# Fitting an antibody Fv to a PASTA domain protein

The target is a PASTA domain-containing protein from Amycolatopsis: MAKDNVSRKLNYGGSRQPVPKLVGLTAESALAASARAGVPVVAAGPGDDPRPLLAEHGTVVRQHPEAGHPLGLSNWVMVWTEQNGASEQEAPRVEGSE

The starting Fv, with heavy (HC) and light (LC) chains each numbered sequentially: VH: EVQLVQSGAEVKKPGESLRISCKGSGYSITFSDTTWVRQMPGKGLEWMGRILPFNSEINYSPSFQGHVTISADKSISTAYLQWSSLKASDTAMYYCARLMDTEEGYKQYWGQGTLVTVSS VL: DIQMTQSPSSLSASVGDRVTITCRASQSVGSYLNWYQQKPGKAPKLLIYAASTLQSGVPSRFSGSGSGTDFTLTISSLQPEDFATYYCQQIYSIPSITFGQGTKVEIK

Structure prediction before any mutation:
Amino acid sequence: MAKDNVSRKLNYGGSRQPVPKLVGLTAESALAASARAGVPVVAAGPGDDPRPLLAEHGTVVRQHPEAGHPLGLSNWVMVWTEQNGASEQEAPRVEGSE
Amino acid sequence: EVQLVQSGAEVKKPGESLRISCKGSGYSITFSDTTWVRQMPGKGLEWMGRILPFNSEINYSPSFQGHVTISADKSISTAYLQWSSLKASDTAMYYCARLMDTEEGYKQYWGQGTLVTVSS
Amino acid sequence: DIQMTQSPSSLSASVGDRVTITCRASQSVGSYLNWYQQKPGKAPKLLIYAASTLQSGVPSRFSGSGSGTDFTLTISSLQPEDFATYYCQQIYSIPSITFGQGTKVEIK
């Protein structure tokens, strides 16, 4: 009675954590952030076809839904990635030259 | 092109089992939410439940929990709705739908419906 | 469970009329509210999502408004193809998504 496995937890699931901010993260970090938030993440394929997001996909440059919004009917957040050369955490590149 | 094709109409007797299907084409069902909706004759729409195969997430409406089973077979892009013992009150049209939240907005793809008639 | 109550259950109208259908939620659903049109023998068709955003390809005579618990679908000038049944749907709580009971719009 106090612990039934039914939808007494409706708003718990329906109030799932807001979509996390993934733009600016590497794909690896985005996977970790989405896991912590309990919000599935996918990579955008051609025509917005969802694909697995892989750690080597580079940096997230766009997401849908936007950070802070709830999930839509798709029940995942989609990200677009671009390759970048950053291999470790450093202060923004340079005060001088490269 | 995305399409959902449901199995054909069924005429059954109370107590019989039944599994109806919803085959998707034009995309992988693994990352797509598949939803089942019931419409009893002359009545409104009722959300029954959904499945998201990539993480094995299944949710049922409280009204249908324990009365039906929702499943999917990713290898043939097919979702299922299943009864172990039909009742006359299961007579209805059953729709499947696949939901896509895209940059251009929501897209919904609906099957043509499966009419299930349960009568003695 | 979030109950969705539509009003009216049915109405008769003439081509050119302004039609207003309301939907009330038993608790706030924010803007997570869709509107569907269904014609006999056909699957439902999404008209409006997020309470007020018109789905691509839907005529601009359809509009939605509201947030929280009170929502309205408006057809500014009813056309012959608009005779159908209309449903609201909350998607705030995924395990317990619910539809309103429907509003049938008939020709007068």
């Amino acid at each position: 009675m106090a612990k039934d496995n039914v939808s007494r937890k409706l708003n718990y699931g329906g109030s799932r954590q807001p979509v996390p901010k993934l733009v600016g993260l590497t794909a690896e970090s985005a996977l970790a952030a989405s896991a912590r938030a309990g919000v599935p993440v996918v990579a955008a394929g051609p025509g917005d076809d969802p694909r697995p997001l892989l750690a080597e996909h580079g940096t997230v440059v766009r997401q849908h839904p936007e950070a802070g919004h709830p999930l839509g009917l798709s029940n995942w957040v989609m990200v677009w990635t671009e390759q970048n050369g950053a291999s470790e955490q450093e202060a923004p590149r340079v005060e001088g030259s490269e | 092109e995305v399409q959902l094709v449901q199995s054909g109409a069924e005429v059954k007797k109370p107590g019989e089992s039944l599994r109806i299907s919803c085959k998707g084409s034009g995309y992988s069902i693994t990352f797509s939410d598949t939803t089942w909706v019931r419409q009893m004759p002359g009545k409104g729409l009722e959300w029954m439940g959904r499945i998201l195969p990539f993480n094995s997430e299944i949710n049922y409406s409280p009204s249908f929990q324990g009365h039906v089973t929702i499943s999917a077979d990713k290898s043939i892009s097919t979702a299922y709705l299943q009864w172990s013992s039909l009742k006359a009150s299961d007579t209805a049209m059953y729709y499947c739908a696949r939901l896509m939240d895209t940059e251009e907005g929501y897209k919904q793809y609906w099957g043509q419906g499966t009419l299930v008639t349960v009568s003695s | 469970d979030i109950q969705m109550t539509q009003s009216p259950s049915s109405l008769s109208a003439s081509v050119g009329d302004r039609v207003t259908i309301t939907c009330r939620a038993s608790q706030s659903v924010g803007s997570y509210l869709n509107w569907y049109q269904q014609k006999p023998g056909k699957a439902p068709k999404l008209l409006i999502y997020a309470a007020s955003t018109l789905q691509s390809g839907v005529p601009s005579r359809f509009s939605g408004s509201g947030s929280g618990t009170d929502f309205t679908l408006t057809i500014s000038s009813l056309q012959p193809e608009d005779f159908a049944t209309y449903y609201c749907q909350q998607i705030y709580s995924i395990p317990s998504i619910t539809f309103g009971q429907g509003t049938k719009v008939e020709i007068k």

All structures and binding effects here are computed rather than measured, so they may be mistaken.

## The HC loops and CDR-L3

The first mutant, HC F54A + HC D101N + LC I94F, underperforms the starting design in silico. Neither has a reliable placement on the target, so contacts cannot explain the difference.

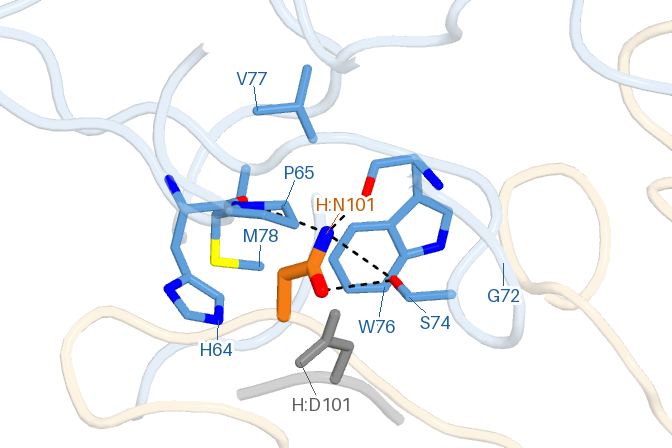
HC D101N near target His64, Gly72 and Ser74, with the old side chain gray, the new one orange and target residues blue. In every panel, a dashed line is a polar contact in that particular model; the text goes by what most predictions agree on, which may be fewer bonds.

Predicted affinity also decreases with HC D33E + F54W + L99I. The binding mode remains uncertain, and the starting design stays the parent.

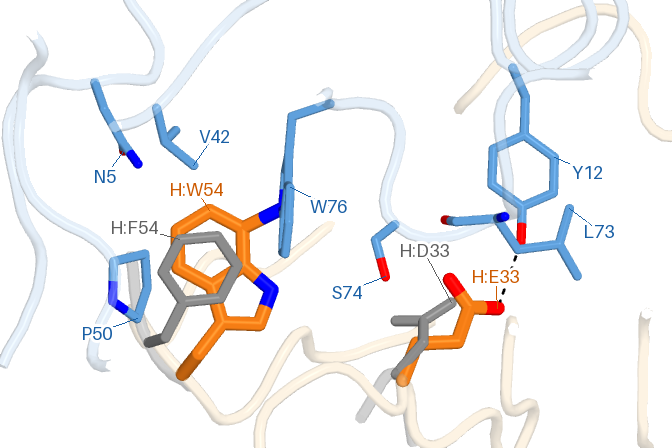
HC F54W and D33E near target Val42, Leu73 and Trp76, with the old binder laid onto the new pose.

LC Y92N ranks worse on its own. That suggests a preference for tyrosine over asparagine here, though there is no trustworthy pose to show why.

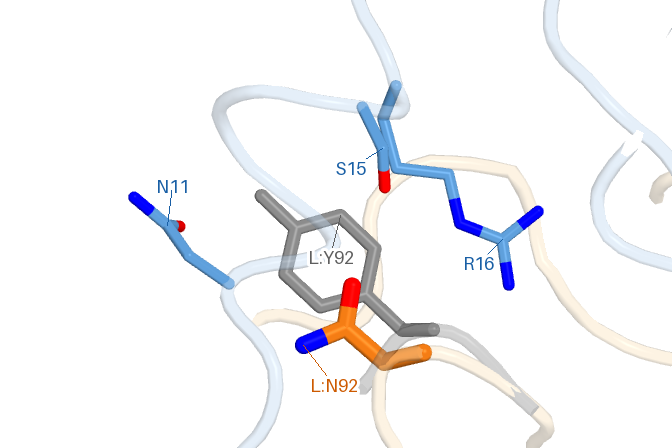
LC Y92N near target Asn11, Ser15 and Arg16.

HC D33N + M100L + E104Q outperforms the start in silico and becomes the parent. A defined pose emerges, with HC Asn33 hydrogen-bonding to the backbone of target Leu73 and Ser74. HC Leu100 only grazes target Pro50, Ser74 and Trp76, while HC Gln104 brushes target Asp48.

Unlike aspartate, asparagine can donate hydrogen bonds, and shedding two negative charges may ease the approach to the target's acidic residues. Still, no single mutation can take the credit.

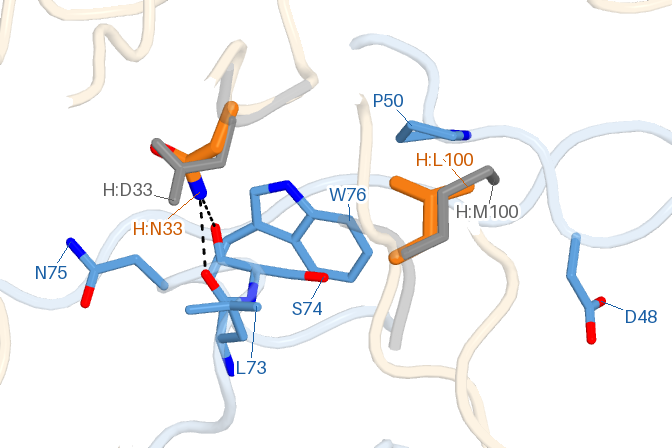
HC D33N and M100L near target Pro50, Leu73, Ser74 and Trp76.

## Around target Leu73 and Asn75

HC R50Q leaves predicted affinity about the same and is not kept. Both side chains make only glancing contact with target Asn75, but the pose shifts. HC Glu57 gains a salt bridge to target Arg16, and the HC Asp101 backbone bonds to target His64. Meanwhile, HC Asn33 and Lys107 lose hydrogen bonds to the target backbone at Ser74 and Gly47, respectively. The gains and losses may cancel.

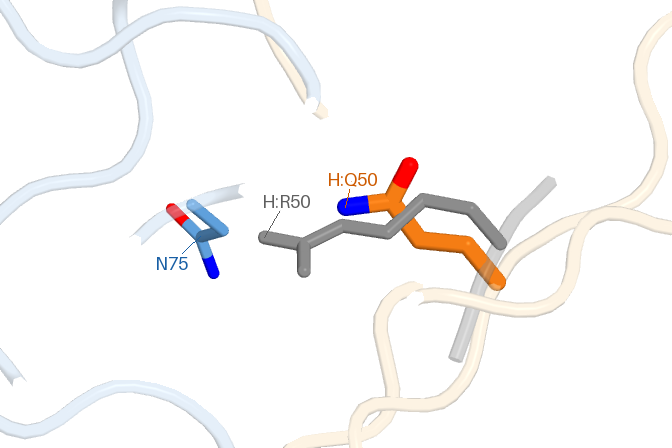
HC R50Q beside target Asn75.

For HC L99F + HC D101R + LC I94V, the predicted effect is strongly negative. In the parent, HC Leu99 rests against target Leu73, and LC Ile94 against target Arg16. HC Asp101 lies on target Gly72, hydrogen-bonding to His64 and, through its backbone, to Ser74. The mutant no longer docks convincingly.

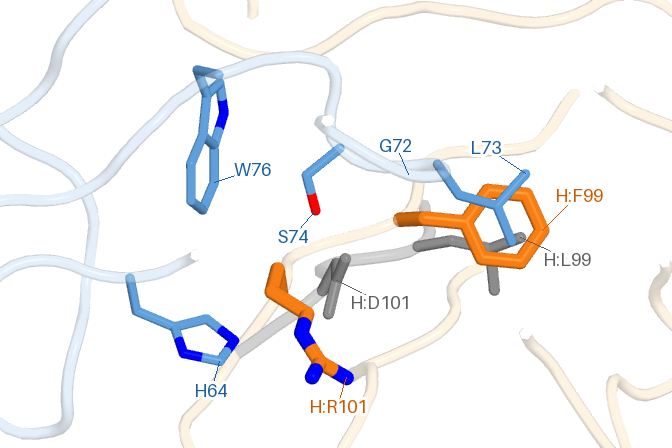
HC D101R and L99F near target His64, Leu73 and Ser74.

HC L99P + HC D101S + LC Y32D ranks far worse too, again without a reliable pose. Proline may distort CDR-H3, serine lacks aspartate's charge and reach, and LC Asp32 gives up the ring that lies against target Arg16 and Pro70. Any of these could contribute.

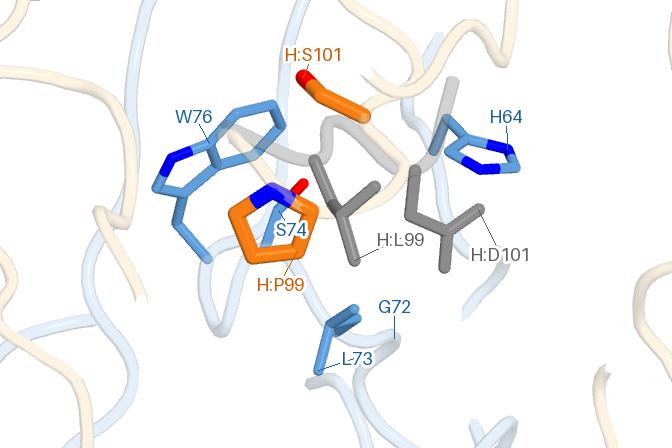
HC D101S and L99P laid onto the parent's pose, near target His64, Leu73 and Ser74.

With HC D101R alone, predicted affinity decreases sharply. This one mutation is enough to unsettle the pose. A long, positive side chain probably cannot fit where the compact aspartate accepts a hydrogen bond from target His64.

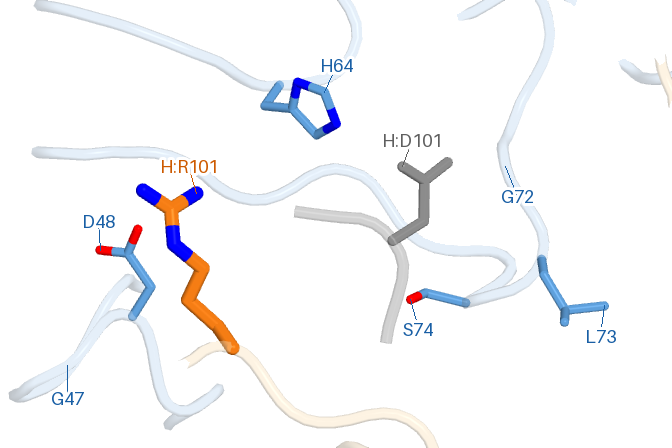
HC D101R laid onto the parent's pose, near target His64, Gly72 and Ser74.

HC F31Y + E57G + Y106W roughly ties with the parent in silico and is set aside. HC Tyr31 keeps the contacts with target Pro50 and Pro52 and the backbone bond to Trp76, while trading Arg51 for Val42. HC Gly57 loses a faint touch on target Asn75, and the larger HC Trp106 sits more fully on target Leu73. The pose shifts and HC Asp101 loses its bond to target His64, perhaps offsetting the added packing.

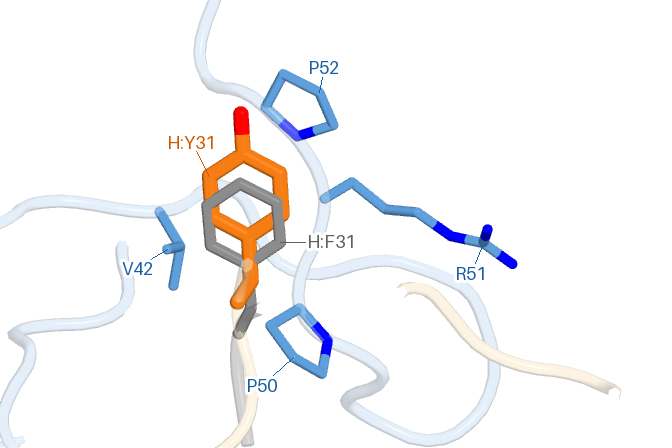
HC F31Y near target Val42, Pro50, Arg51 and Pro52.

HC L99Y + HC Y106F + LC Y32R underperforms in silico, and its placement is uncertain. A bulkier HC residue 99 may crowd target Leu73, and LC Arg32 may repel target Arg16, but these effects cannot be separated.

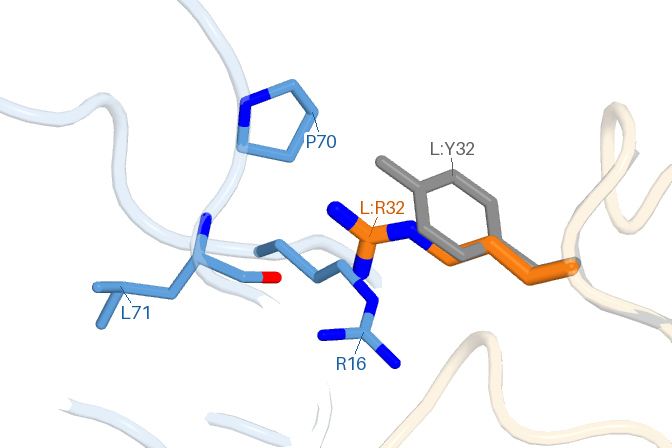
LC Y32R laid onto the parent's pose, near target Arg16, Pro70 and Leu71.

## The LC loops and the target's N-terminal stretch

Predicted affinity increases with HC F54Y + LC I94T + LC P95E, and all three carry forward. LC Ile94 and Pro95 sit against target Arg16 and Tyr12, respectively, whereas their replacements make only light contacts: Thr94 with target Leu71, Gly72 and Asn75, and Glu95 with target Gly13 and Arg16. HC Tyr54 still skims target Pro40 and Val41, and now Val42.

These contacts explain little. A new hydrogen bond from HC Asn33 to target Asn75 may help, as may a negative charge near target Arg16.

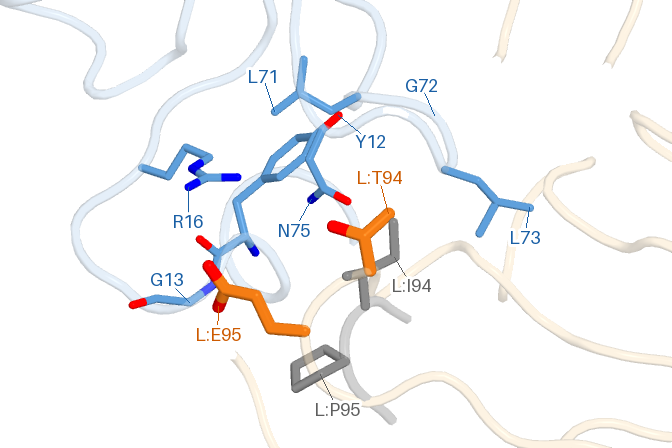
LC I94T and P95E near target Tyr12, Gly13, Arg16 and Asn75.

The predicted effect of LC I97L is neutral, so the parent keeps isoleucine. Leucine turns a marginal contact with target Leu73 into closer packing, which apparently adds little.

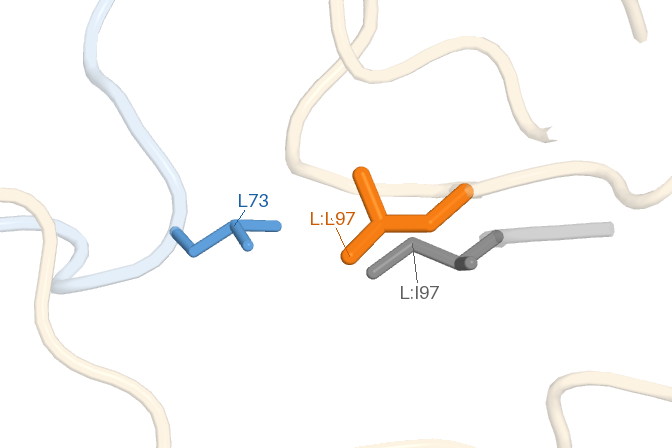
LC I97L beside target Leu73.

LC S31D + A50W ranks better and becomes the parent. Neither old residue makes lasting contact with the target. Now LC Asp31 forms a salt bridge with target Arg8 while LC Trp50 lies against it, a plausible pairing because arginine offers both a charge and a flat surface. Elsewhere, HC Arg50 and Leu52 engage target Asn75, and HC Asp101 settles against target Leu73.

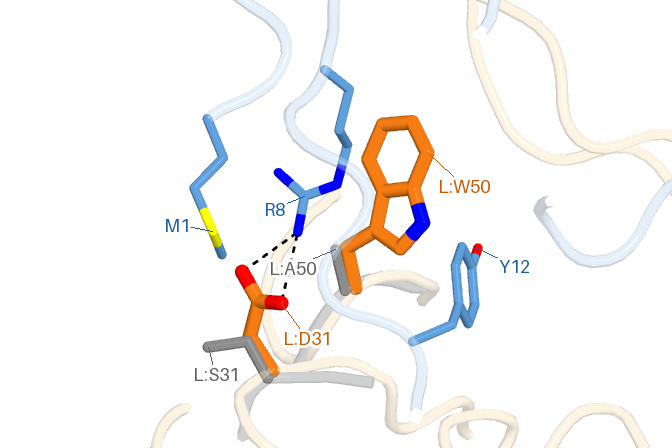
LC A50W and S31D near target Arg8 and Tyr12, with the old binder laid onto the new pose.

LC Y92K has a negative predicted effect. The tyrosine just reaches target Asn11 and the lysine just reaches target Tyr12, so contacts offer little explanation. As with asparagine, losing the aromatic ring may be the cost.

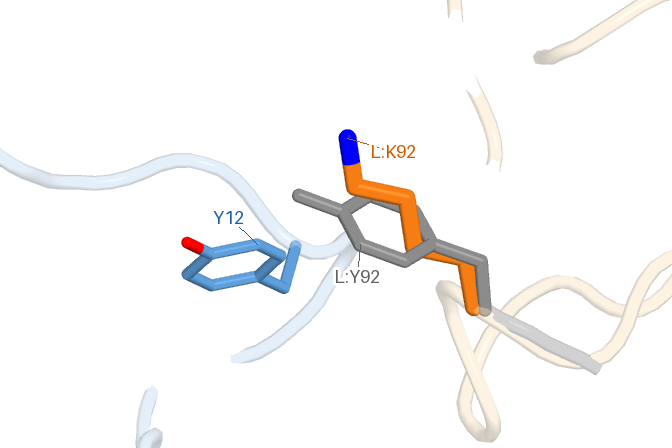
LC Y92K beside target Tyr12, with the old binder laid onto the new pose.

## The patches at target Pro50 and Tyr12

HC F31L outperforms the parent in silico and is kept. Leucine covers the same target residues, Val42, Pro50, Arg51 and Pro52, and its backbone bonds to target Trp76, as phenylalanine's does in some other designs.

The smaller side chain may let the whole Fv seat better. HC Gln104 now meets target Gly47, LC Trp50 hydrogen-bonds to target Tyr12, and LC Thr94 bonds to the target Gly13 backbone, although HC Tyr54 loses its bond to the target Val41 backbone.

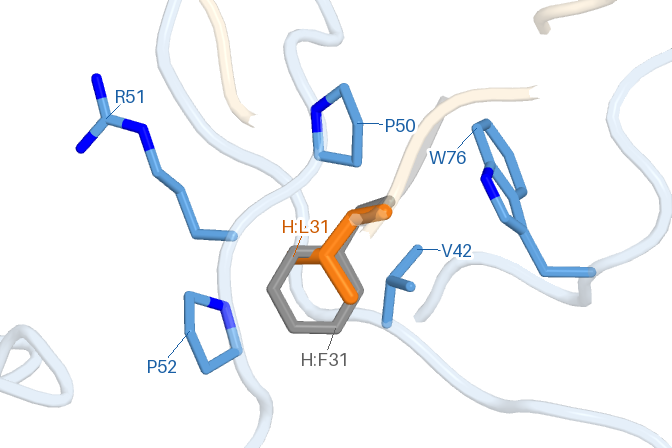
HC F31L near target Val42, Pro50, Arg51, Pro52 and Trp76.

Predicted affinity decreases steeply with HC N55S + LC Y92E. In this parent, LC Tyr92 lies across target Tyr12 and Gly13 and pairs backbone to backbone with Gly13, while the glutamate holds no stable contact. HC residue 55 stays peripheral, near target Pro40. As the pose shifts, HC Leu31 slips off target Val42 and Pro52. The earlier single mutants make LC Y92E the likelier cause, though it is not isolated here.

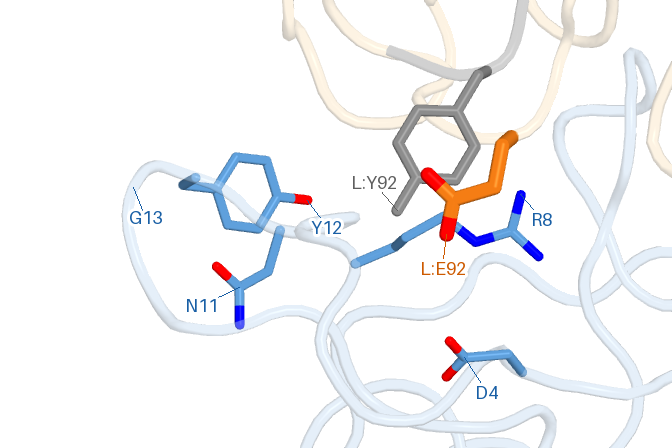
LC Y92E near target Asn11, Tyr12 and Gly13.

HC L31F + HC T102S + LC V29I ranks far worse than the parent. HC Phe31 retains leucine's contacts, and LC residue 29 stays off the target. HC Ser102 exchanges threonine's packing against target Asp48 for a backbone bond to target His64.

In the shifted pose, LC Tyr32 reaches target Pro70, but HC Arg50 loses its bond to target Asn75, HC Leu52 its packing there, and HC Asp101 its bond to target Tyr12. These indirect losses may explain the drop.

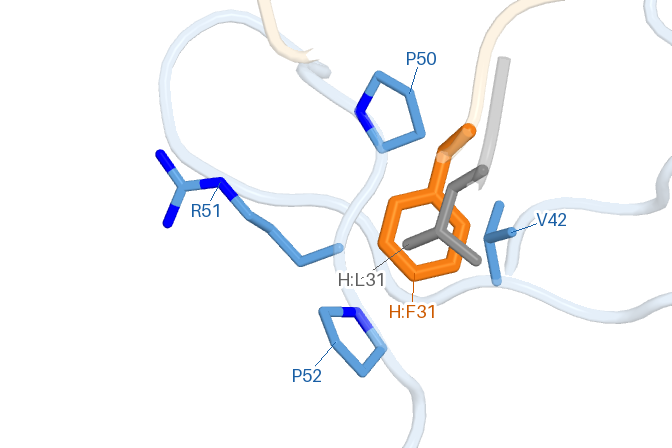
HC L31F near target Val42, Pro50, Arg51 and Pro52.

## The whole interface

The best design is the parent established by HC F31L, which ranks far better than the start and has a confidently modelled interface. It carries HC F31L + D33N + F54Y + M100L + E104Q and LC S31D + A50W + I94T + P95E.

Its sequence: VH: EVQLVQSGAEVKKPGESLRISCKGSGYSITLSNTTWVRQMPGKGLEWMGRILPYNSEINYSPSFQGHVTISADKSISTAYLQWSSLKASDTAMYYCARLLDTEQGYKQYWGQGTLVTVSS VL: DIQMTQSPSSLSASVGDRVTITCRASQSVGDYLNWYQQKPGKAPKLLIYWASTLQSGVPSRFSGSGSGTDFTLTISSLQPEDFATYYCQQIYSTESITFGQGTKVEIK

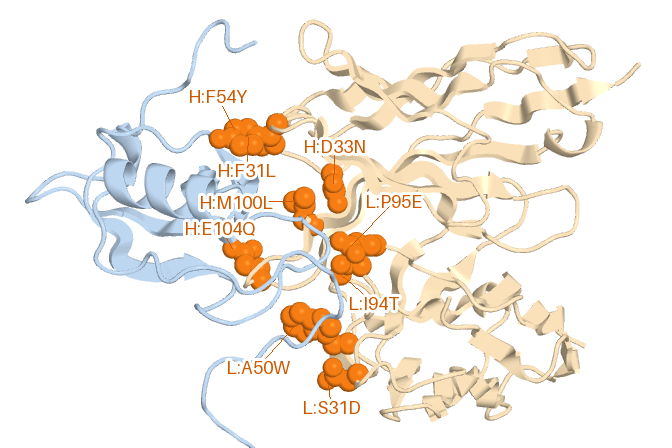
The final complex, with the target pale blue, the binder pale orange and the side chains that differ from the start as orange spheres.

Along target Leu73 to Asn75, the predictions favor short hydrogen-bonding side chains at HC Asn33 and Asp101, supported by HC Arg50 and Leu52. On the target's Pro50 patch, they prefer leucine to phenylalanine at HC 31. Salt bridges join HC Glu57, Arg98 and Glu103 to target Arg16, Asp49 and Arg62, respectively, though none is tested alone.

Along the target's N-terminal stretch, they favor an acid at LC 31 together with an aromatic at LC 50 for Arg8, tyrosines at LC 32 and 92 around Tyr12, and polar residues at LC 94 and 95 for Gly13 and Ser15.

The predictions argue most clearly against arginine at HC 101 and against polar or charged replacements for LC Tyr92. Changes at HC Leu99 and charges at LC 32 also look risky, although they appear only in combinations. Extra packing on target Leu73 is not enough by itself to raise predicted affinity.